# Tuning an antibody interface against TFB5

The target was general transcription and DNA repair factor IIH subunit TFB5, from Pleistophoridae.

Target sequence: MVRATKGTYIKTEMSIKEIIMFINETDNVVIEEIKDNAVFIQPNKIDMLKLKIENCLNSTYKHIEQQ

Starting antibody Fv, numbered sequentially along each chain: VH: QVQLQESGPGLVKPSETLSLTCTVSGGSISSGYYFWGWIRQPPGKGLEWIGSIFRTGSAVYNPSLKSRVTISVDTSKNQFSLKMNSMTAADTAVYYCAREMVVLDFEEGERSSKAFDYWGQGTLVTVSS VL: QSALTQPPSVSGAPGQRVAISCTGSSAIPLSDTFVHWYQQLPRTAPKLLIYGNSRRPSGVPDRFSGSQSGTSASLVITGLQPEDEADYFCQSFDRSLEADVFGTGTKVTVL

Predicted structure:
């Protein structure tokens, strides 16, 4: 059942949602846009999305996992 | 290292239009996923977000100011600008440009936000006849 | 004008602990966004001090810490130093206005 594919919900701002949708045009990260400025993201794309967007966030767990 | 510098007139007459430019160096507006924002601070008072712009020209504004504010970006000059019409004495403030980074967290409540990680030094704009 | 509420001032002696609250409202509940903190030294631009409720940018001492619970956020400074004397602002996002909102500001005085 493809409908059961896991995803990660994130509550955004309109401006951040536009950035995510901009990235989605080339990297296919979004499963579904949700009203109220939320987005459902493919689980295997979360780390790539964070790396692209959060350049100054060298979070210890996220940074280590991305190596 | 990214640096931001405001430029423009320090004195504006009532009812005229303020025009400020922020020049970005040590980094490129056309790269990455930052917003580029304007914030103001009346002397001795708090901070007020005016608006922010993405490299595509897509801008978002403080609703209380939106009717008289326009923000634009020129990626070829690595600059972004503020125009604010119909200035009054209440608009006297230090005006800052700043870079706004996106903060994502998929582990603690699946939230996102933006924070201003680099600021210009600010420029005082006085509205006086 | 929508704002996050902070105490106007707090004070402490060198080495002491001070805490600054940032209180949201029903319009800005804080539980579905992040709180960021800025330090503004006299006659200077604000500087990012804490982001994402509790994270420190590189170069910010670990005596600065942030937290968020319910409708309130807190910035704590331990081991208070004379150079910590500054204005501190929280910042978050008002979803109904789609607007960045700053707190009212807190002056920290080192005695």
């Amino acid at each position: 059942m493809v409908r059961a594919t896991k995803g990660t919900y994130i509550k955004t701002e309109m401006s951040i949602k536009e950035i995510i949708m901009f990235i989605n045009e080339t990297d296919n990260v979004v499963i579904e846009e949700i009203k109220d400025n939320a987005v459902f993201i493919q689980p295997n794309k979360i780390d790539m999305l964070k790396l692209k967007i959060e350049n100054c966030l060298n979070s210890t767990y996220k940074h280590i996992e991305q190596q | 290292q990214v640096q931001l510098q405001e430029s423009g007139p320090g004195l504006v007459k009532p009812s005229e239009t303020l025009s400020l430019t922020c020049t970005v160096s040590g980094g490129s507006i056309s790269s990455g996923y930052y917003f580029w924002g304007w914030i103001r601070q009346p002397p001795g008072k708090g901070l007020e977000w005016i608006g922010s712009i993405f490299r595509t020209g897509s801008a978002v504004y403080n609703p209380s100011l939106k009717s008289r504010v326009t923000i634009s970006v020129d990626t070829s000059k690595n600059q972004f600008s503020l125009k604010m019409n119909s200035m009054t004495a209440a608009d006297t403030a230090v005006y800052y440009c700043a870079r706004e980074m996106v903060v994502l967290d998929f582990e603690e409540g699946e939230r996102s936000s933006k924070a201003f990680d680099y600021w210009g030094q600010g420029t005082l704009v006085t509205v006086s006849s | 004008q929508s704002a996050l509420t902070q105490p106007p001032s707090v004070s402490g002696a060198p080495g002491q602990r001070v805490a600054i609250s940032c209180t949201g409202s029903s319009a800005i509940p804080l539980s579905d966004t992040f709180v960021h903190w800025y330090q503004q030294l006299p006659r200077t631009a604000p500087k990012l001090l804490i982001y994402g409720n509790s994270r420190r940018p590189s170069g910010v001492p670990d005596r600065f810490s942030g937290s968020q619970s319910g409708t309130s956020a807190s910035l704590v400074i331990t081991g208070l130093q004379p150079e910590d004397e500054a204005d501190y602002f929280c910042q978050s996002f008002d979803r109904s206005l789609e607007a960045d909102v700053f707190g009212t500001g807190t002056k920290v005085t080192v005695l």

All structures and binding outcomes here were computed, not measured.

## The hydrophobic side of CDR-H3

Round 1 paired heavy-chain L104→V and F106→Y. L104 lay against target I10, K50 and I53, and F106 against target T8, I10, I46 and K50. The pair was predicted to hurt binding badly, and gave no reliable pose. Valine may have fallen short, or tyrosine's hydroxyl may have suited the greasy patch poorly. The starting design remained the reference.

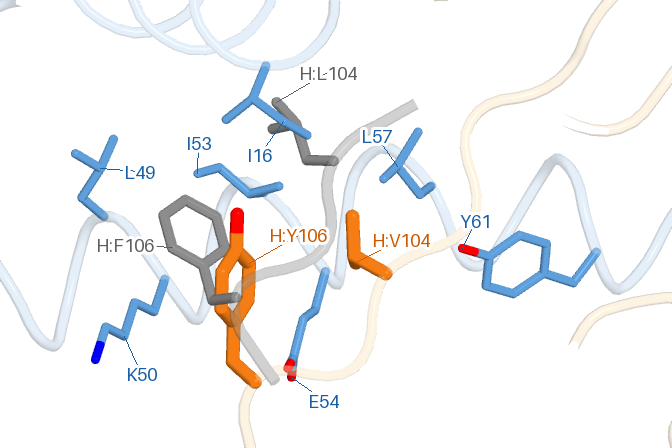
Heavy-chain L104→V and F106→Y near target K50, I53 and E54, with old side chains gray, new ones orange and the target blue. These views use one predicted model apiece and draw its polar contacts as dashes; the description keeps to bonds found in a majority of the models.

Round 2 combined heavy-chain V102→T, a position resting on target I16 and I53, with light-chain F93→Y, which touched target E13. The computed call was that binding went down. The pose was uncertain, though a hydroxyl between isoleucines could be costly. Neither mutation was kept.

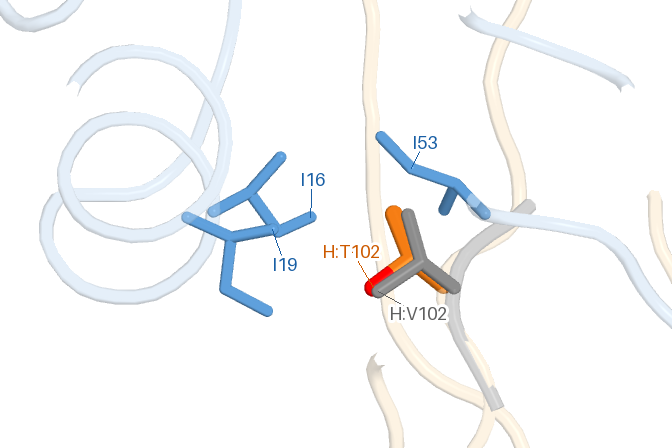
Heavy-chain V102→T beside target I16, I19 and I53.

## Around the target's S15 and I19

Round 3 tried heavy-chain F35→L, where the ring met target S15 and I19. The variant was predicted to bind more strongly and became the reference. Leucine kept those contacts, while heavy-chain F54 and T56 reached target F22. Hydrogen bonds from heavy-chain Y34 to target N55 and heavy-chain K114 to target S15 disappeared. The smaller side chain may have let CDR-H2 settle closer.

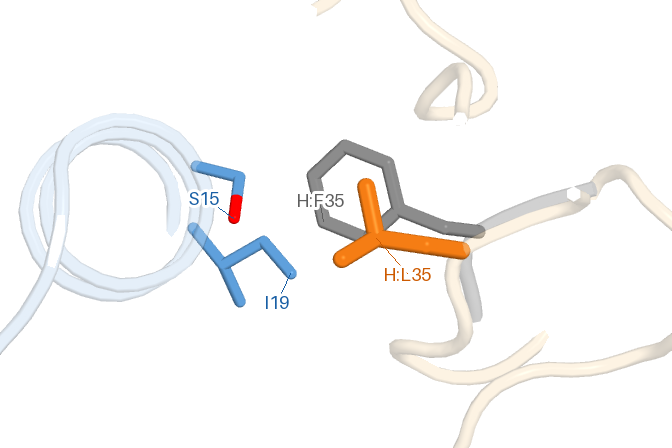
Heavy-chain F35→L with target S15 and I19.

Round 4 changed that leucine, heavy-chain L35→R, together with R111→S, whose arginine grazed target I10 and K11. The modelled consequence was greatly weakened binding, and both were dropped. No dependable pose emerged, but a charge against target I19 was a plausible liability.

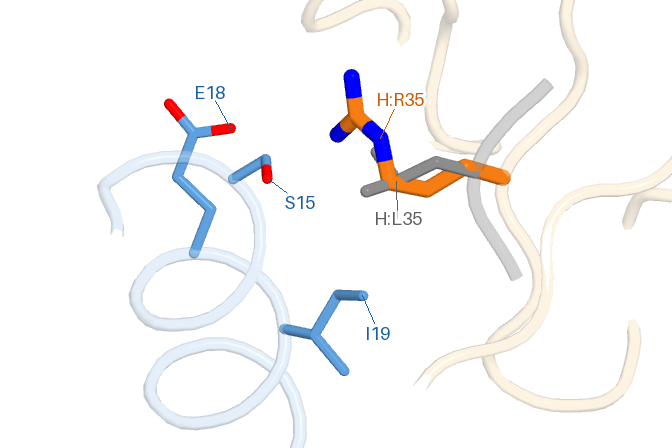
Heavy-chain L35→R near target S15, E18 and I19.

## Along the CDR-H3 loop

Round 5 made heavy-chain R99→Q and V102→R. R99 had no stable target contact, while V102 sat on target I16 and I53. In the prediction, the pair made for a far worse binder with no settled pose, and was discarded. Arginine may have been too long and polar for valine's niche.

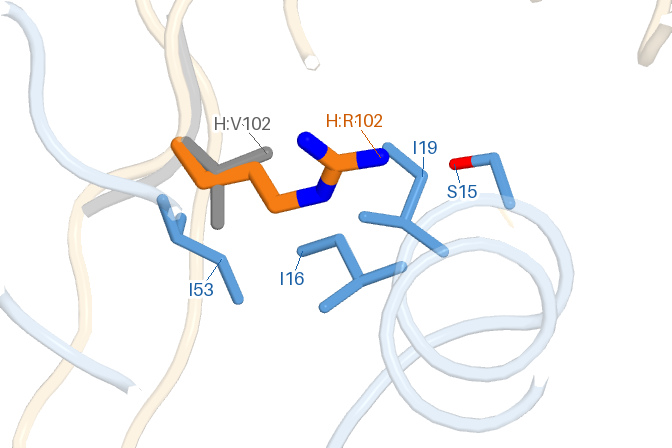
Heavy-chain V102→R among target S15, I16, I19 and I53.

Round 6 joined heavy-chain F106→L, on the target's I10 and I46 patch, to K114→E. The lysine touched target I16 and formed a salt bridge with target E13. With both introduced, the predicted complex was much weaker and its pose unreliable. Placing glutamate near E13 could have turned attraction into repulsion. The reference stood.

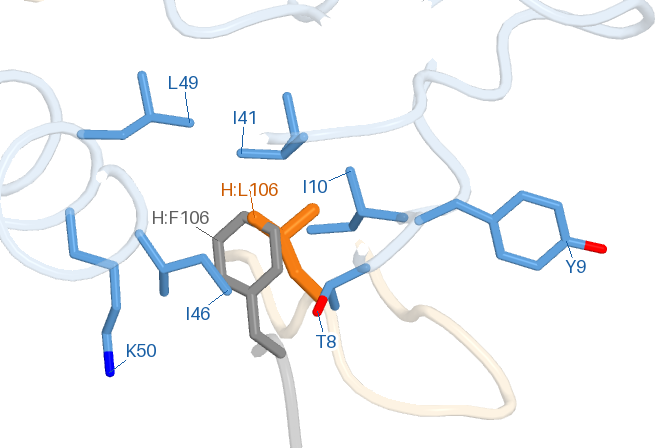
Heavy-chain F106→L near target T8, I10, I46 and K50.

Round 7 took up heavy-chain S58→R and V102→L. S58 hydrogen-bonded to target E18, and V102 contacted target I16 and I53. Together they were expected to hurt binding, and were not kept. The antibody adopted a different pose: R58 formed a salt bridge with target E18 but neared the like-charged target K17, while L102 met target S15 and L57. The larger side chains may not have fitted the original arrangement.

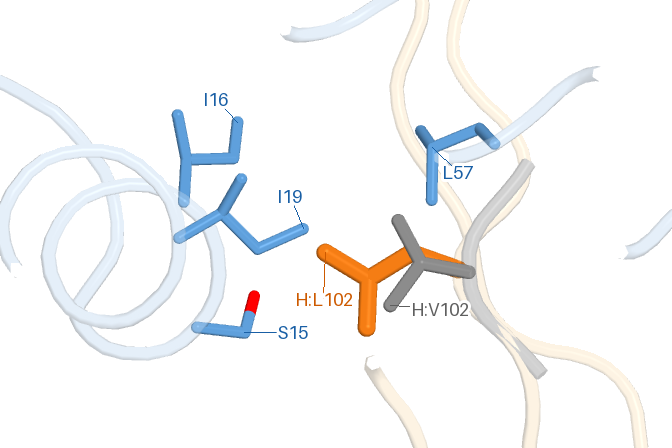
Heavy-chain V102→L with target S15, I16, I19 and L57.

Round 8 tested heavy-chain S113→T alone, where serine only brushed target E13 and I16. The computed call was sharply reduced binding, so serine stayed. There was no trustworthy pose, and such slight contacts did not explain the drop.

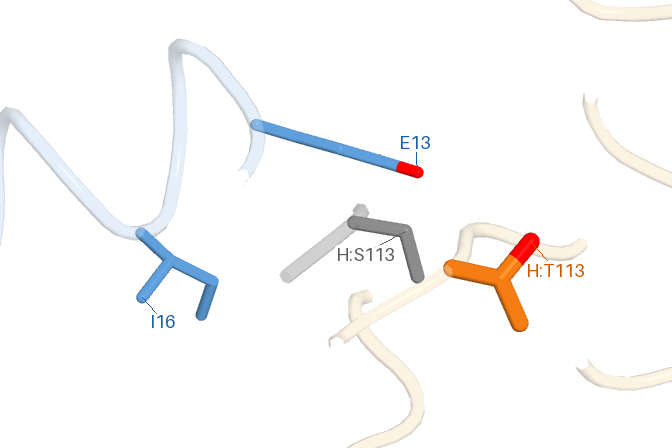
Heavy-chain S113→T beside target E13 and I16.

Round 9 combined heavy-chain K114→T with light-chain F93→Y. Both original residues touched target E13, the lysine through its salt bridge. The variant was predicted to bind much less strongly and was set aside. Its pose was unresolved, but as in round 6, losing the positive charge was a likely contributor.

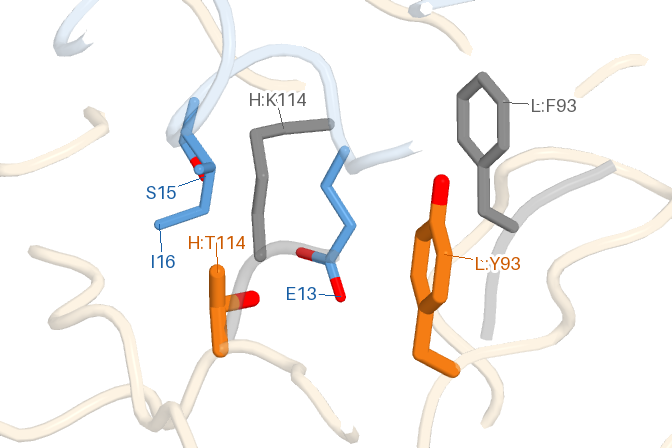
Heavy-chain K114→T and light-chain F93→Y near target E13, S15 and I16.

Round 10 made heavy-chain D105→Y and F106→Y. D105 skimmed target I10, while F106 covered it along with target T8, I46 and K50. The modelled consequence was severely weakened binding with no credible pose, and neither was kept. This echoed round 1, although Y106 was never tested alone.

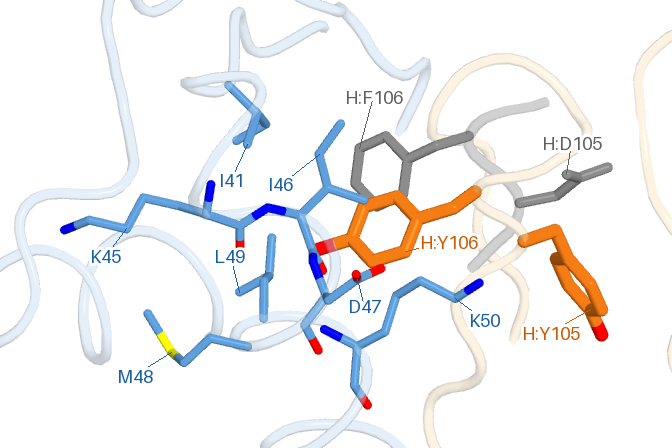
Heavy-chain D105→Y and F106→Y near target I41, I46 and K50.

Round 11 revisited heavy-chain F106→L on that patch, now with Y118→A, whose tyrosine lightly touched target L57. The pair made for an essentially unchanged binder in the prediction, so the reference stood. L106 held target I10 and I46 but not T8 or K50, A118 had no lasting contact, and heavy-chain S112 picked up target T12. Leucine seemed adequate here, pointing to K114→E as the likelier problem in round 6.

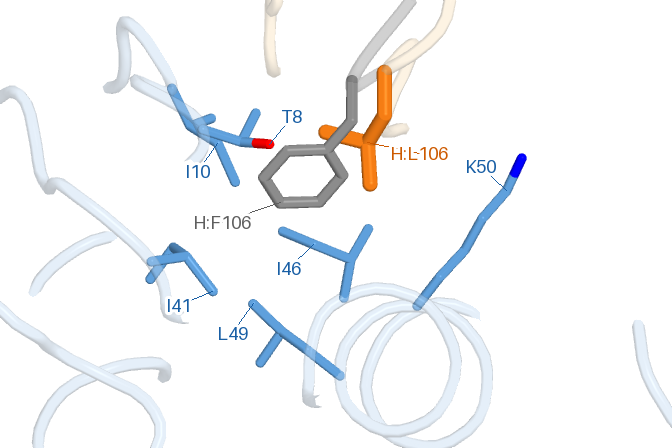
Heavy-chain F106→L with target T8, I10, I46 and K50.

## The light chain and the edges of the site

Round 12 isolated light-chain F93→Y, whose ring rested on target E13. With it introduced, the computed complex was about as tight as before, and phenylalanine stayed. Tyrosine kept the contact, though light-chain E98 lost its hydrogen bonds to target M14 and N37. This tolerance cast more suspicion on heavy-chain V102→T and K114→T in rounds 2 and 9.

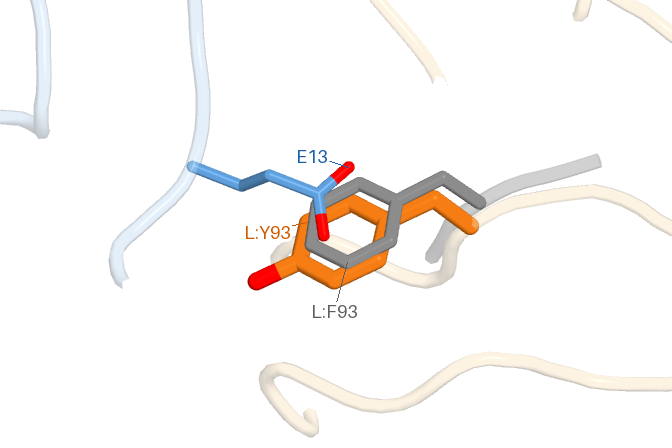
Light-chain F93→Y against target E13.

Round 13 brought in heavy-chain R99→T and R111→M. R99 had no regular target partner, and R111 only grazed target I10 and K11. The pair was predicted to help binding and became the reference. M111 still grazed the same residues, and T99 brushed target L57. The pose shifted, bringing heavy-chain Y34 onto target C56 and L57, and heavy-chain V2 onto L57. Shedding bulky positive charges may have allowed this, but neither mutation could be credited alone.

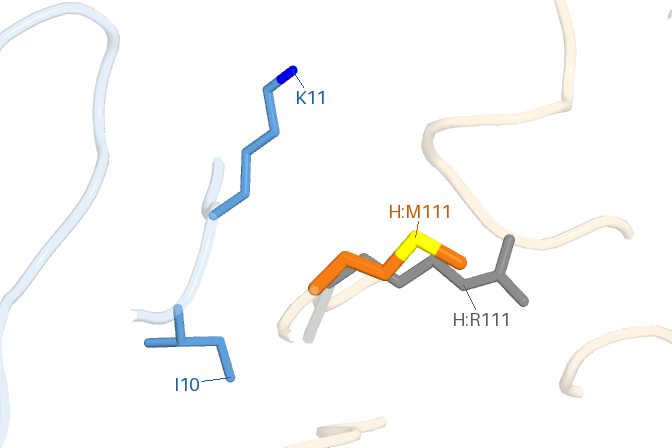
Heavy-chain R111→M beside target I10 and K11.

Round 14 made heavy-chain Y34→L and R55→V. Y34 lay on target C56 and L57 and hydrogen-bonded to their backbone, while R55 leaned on target F22. The modelled call was a steep fall in binding, and both were rejected. Neither replacement held a target contact, and the shifted pose pulled heavy-chain L104 off target I10. The shorter side chains probably could not span the gap.

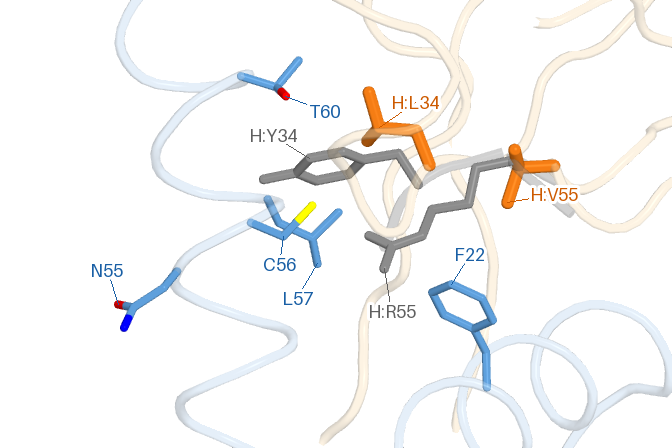
Heavy-chain Y34→L and R55→V near target F22, C56 and L57.

Round 15 tried light-chain L97→I, at a position without steady target contact. The variant was expected to bind about as strongly, and the reference stood. Isoleucine also stayed clear of the target, which likely explained the flat result, although heavy-chain Y34 lost its packing on target L57.

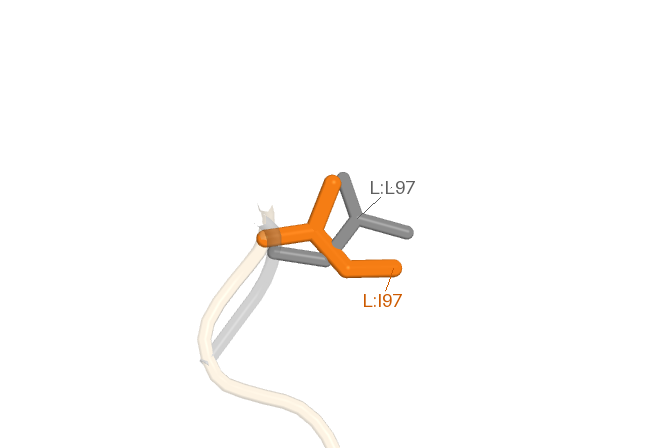
Light-chain L97→I, with no target residue near enough to draw.

## CDR-H2 and its CDR-H3 partners

Round 16 paired heavy-chain V60→S with S113→T. V60 touched target S15, and S113 skimmed target E13 and I16. The predicted consequence was strengthened binding, making this the reference. Both new residues made only faint contact, but heavy-chain L104 gained target L49 and heavy-chain S112 gained target T12. Given round 8, threonine's effect apparently depended on V60→S or the round 13 mutations; the contacts did not reveal why.

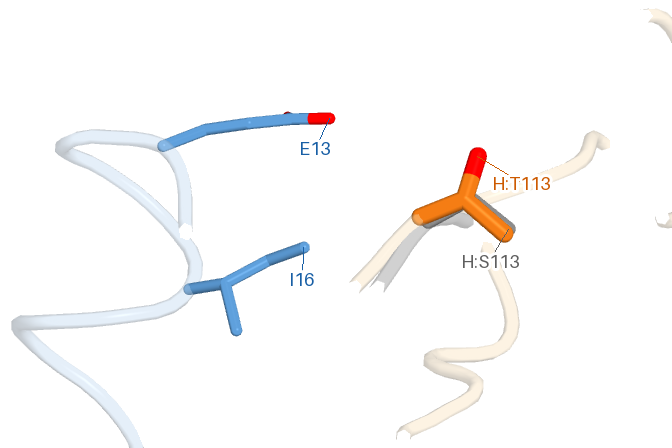
Heavy-chain S113→T next to target E13 and I16.

Round 17 combined heavy-chain S58→A and D105→R. S58 hydrogen-bonded to target E18, and D105 brushed target I10. These made for a far worse predicted binder and were dropped. Alanine touched E18 but could not hydrogen-bond, and arginine still only brushed I10. As the pose shifted, heavy-chain L104 left target I10, F106 left target I41, and E110 lost its backbone bond to target K11. Either the missing hydroxyl or the charge reversal could have unsettled the fit.

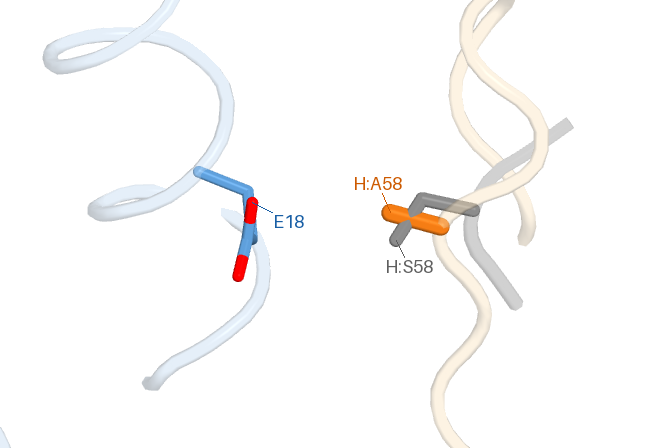
Heavy-chain S58→A beside target E18.

## What the TFB5 surface asks for

The best design came from round 16 and carried heavy-chain F35→L, V60→S, R99→T, R111→M and S113→T. It was predicted to bind far better than the start, with a confidently modelled interface.

Final sequence: VH: QVQLQESGPGLVKPSETLSLTCTVSGGSISSGYYLWGWIRQPPGKGLEWIGSIFRTGSASYNPSLKSRVTISVDTSKNQFSLKMNSMTAADTAVYYCATEMVVLDFEEGEMSTKAFDYWGQGTLVTVSS VL: QSALTQPPSVSGAPGQRVAISCTGSSAIPLSDTFVHWYQQLPRTAPKLLIYGNSRRPSGVPDRFSGSQSGTSASLVITGLQPEDEADYFCQSFDRSLEADVFGTGTKVTVL

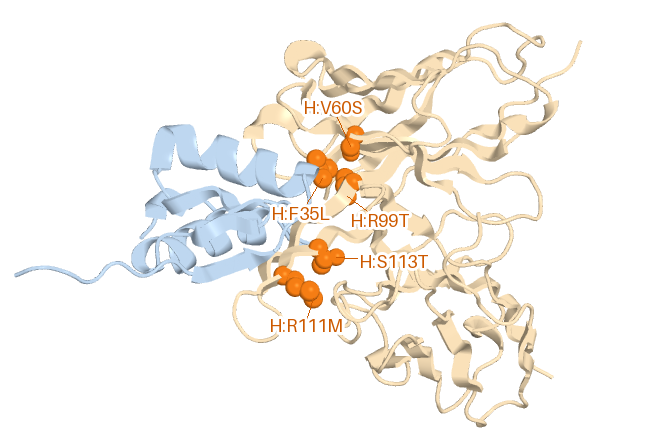
The final complex, with the target pale blue, the antibody pale orange and the mutated side chains as orange spheres.

The predictions favored nonpolar side chains of the right size over the target's isoleucines. On the heavy chain, that meant leucine at 35 against target I19, valine at 102 against target I16 and I53, leucine at 104, and phenylalanine or perhaps leucine at 106 over target I10 and I46. Heavy-chain Y33 and F54 covered target I19 and F22, though neither was varied. Long side chains at heavy-chain 34 and 55 reached target L57 and F22, respectively.

The favored polar anchors were heavy-chain K114 opposite target E13, heavy-chain S58 at target E18, and backbone pairing of heavy-chain E110 and S112 with target K11. Uncharged residues at heavy-chain 99 and 111 helped as a pair.

The models argued against putting charges or hydroxyls at heavy-chain 35, 102 or 106, removing the charge of heavy-chain K114, or replacing heavy-chain S58 or D105. Those warnings came from paired mutations, so the blame on any one remains an inference.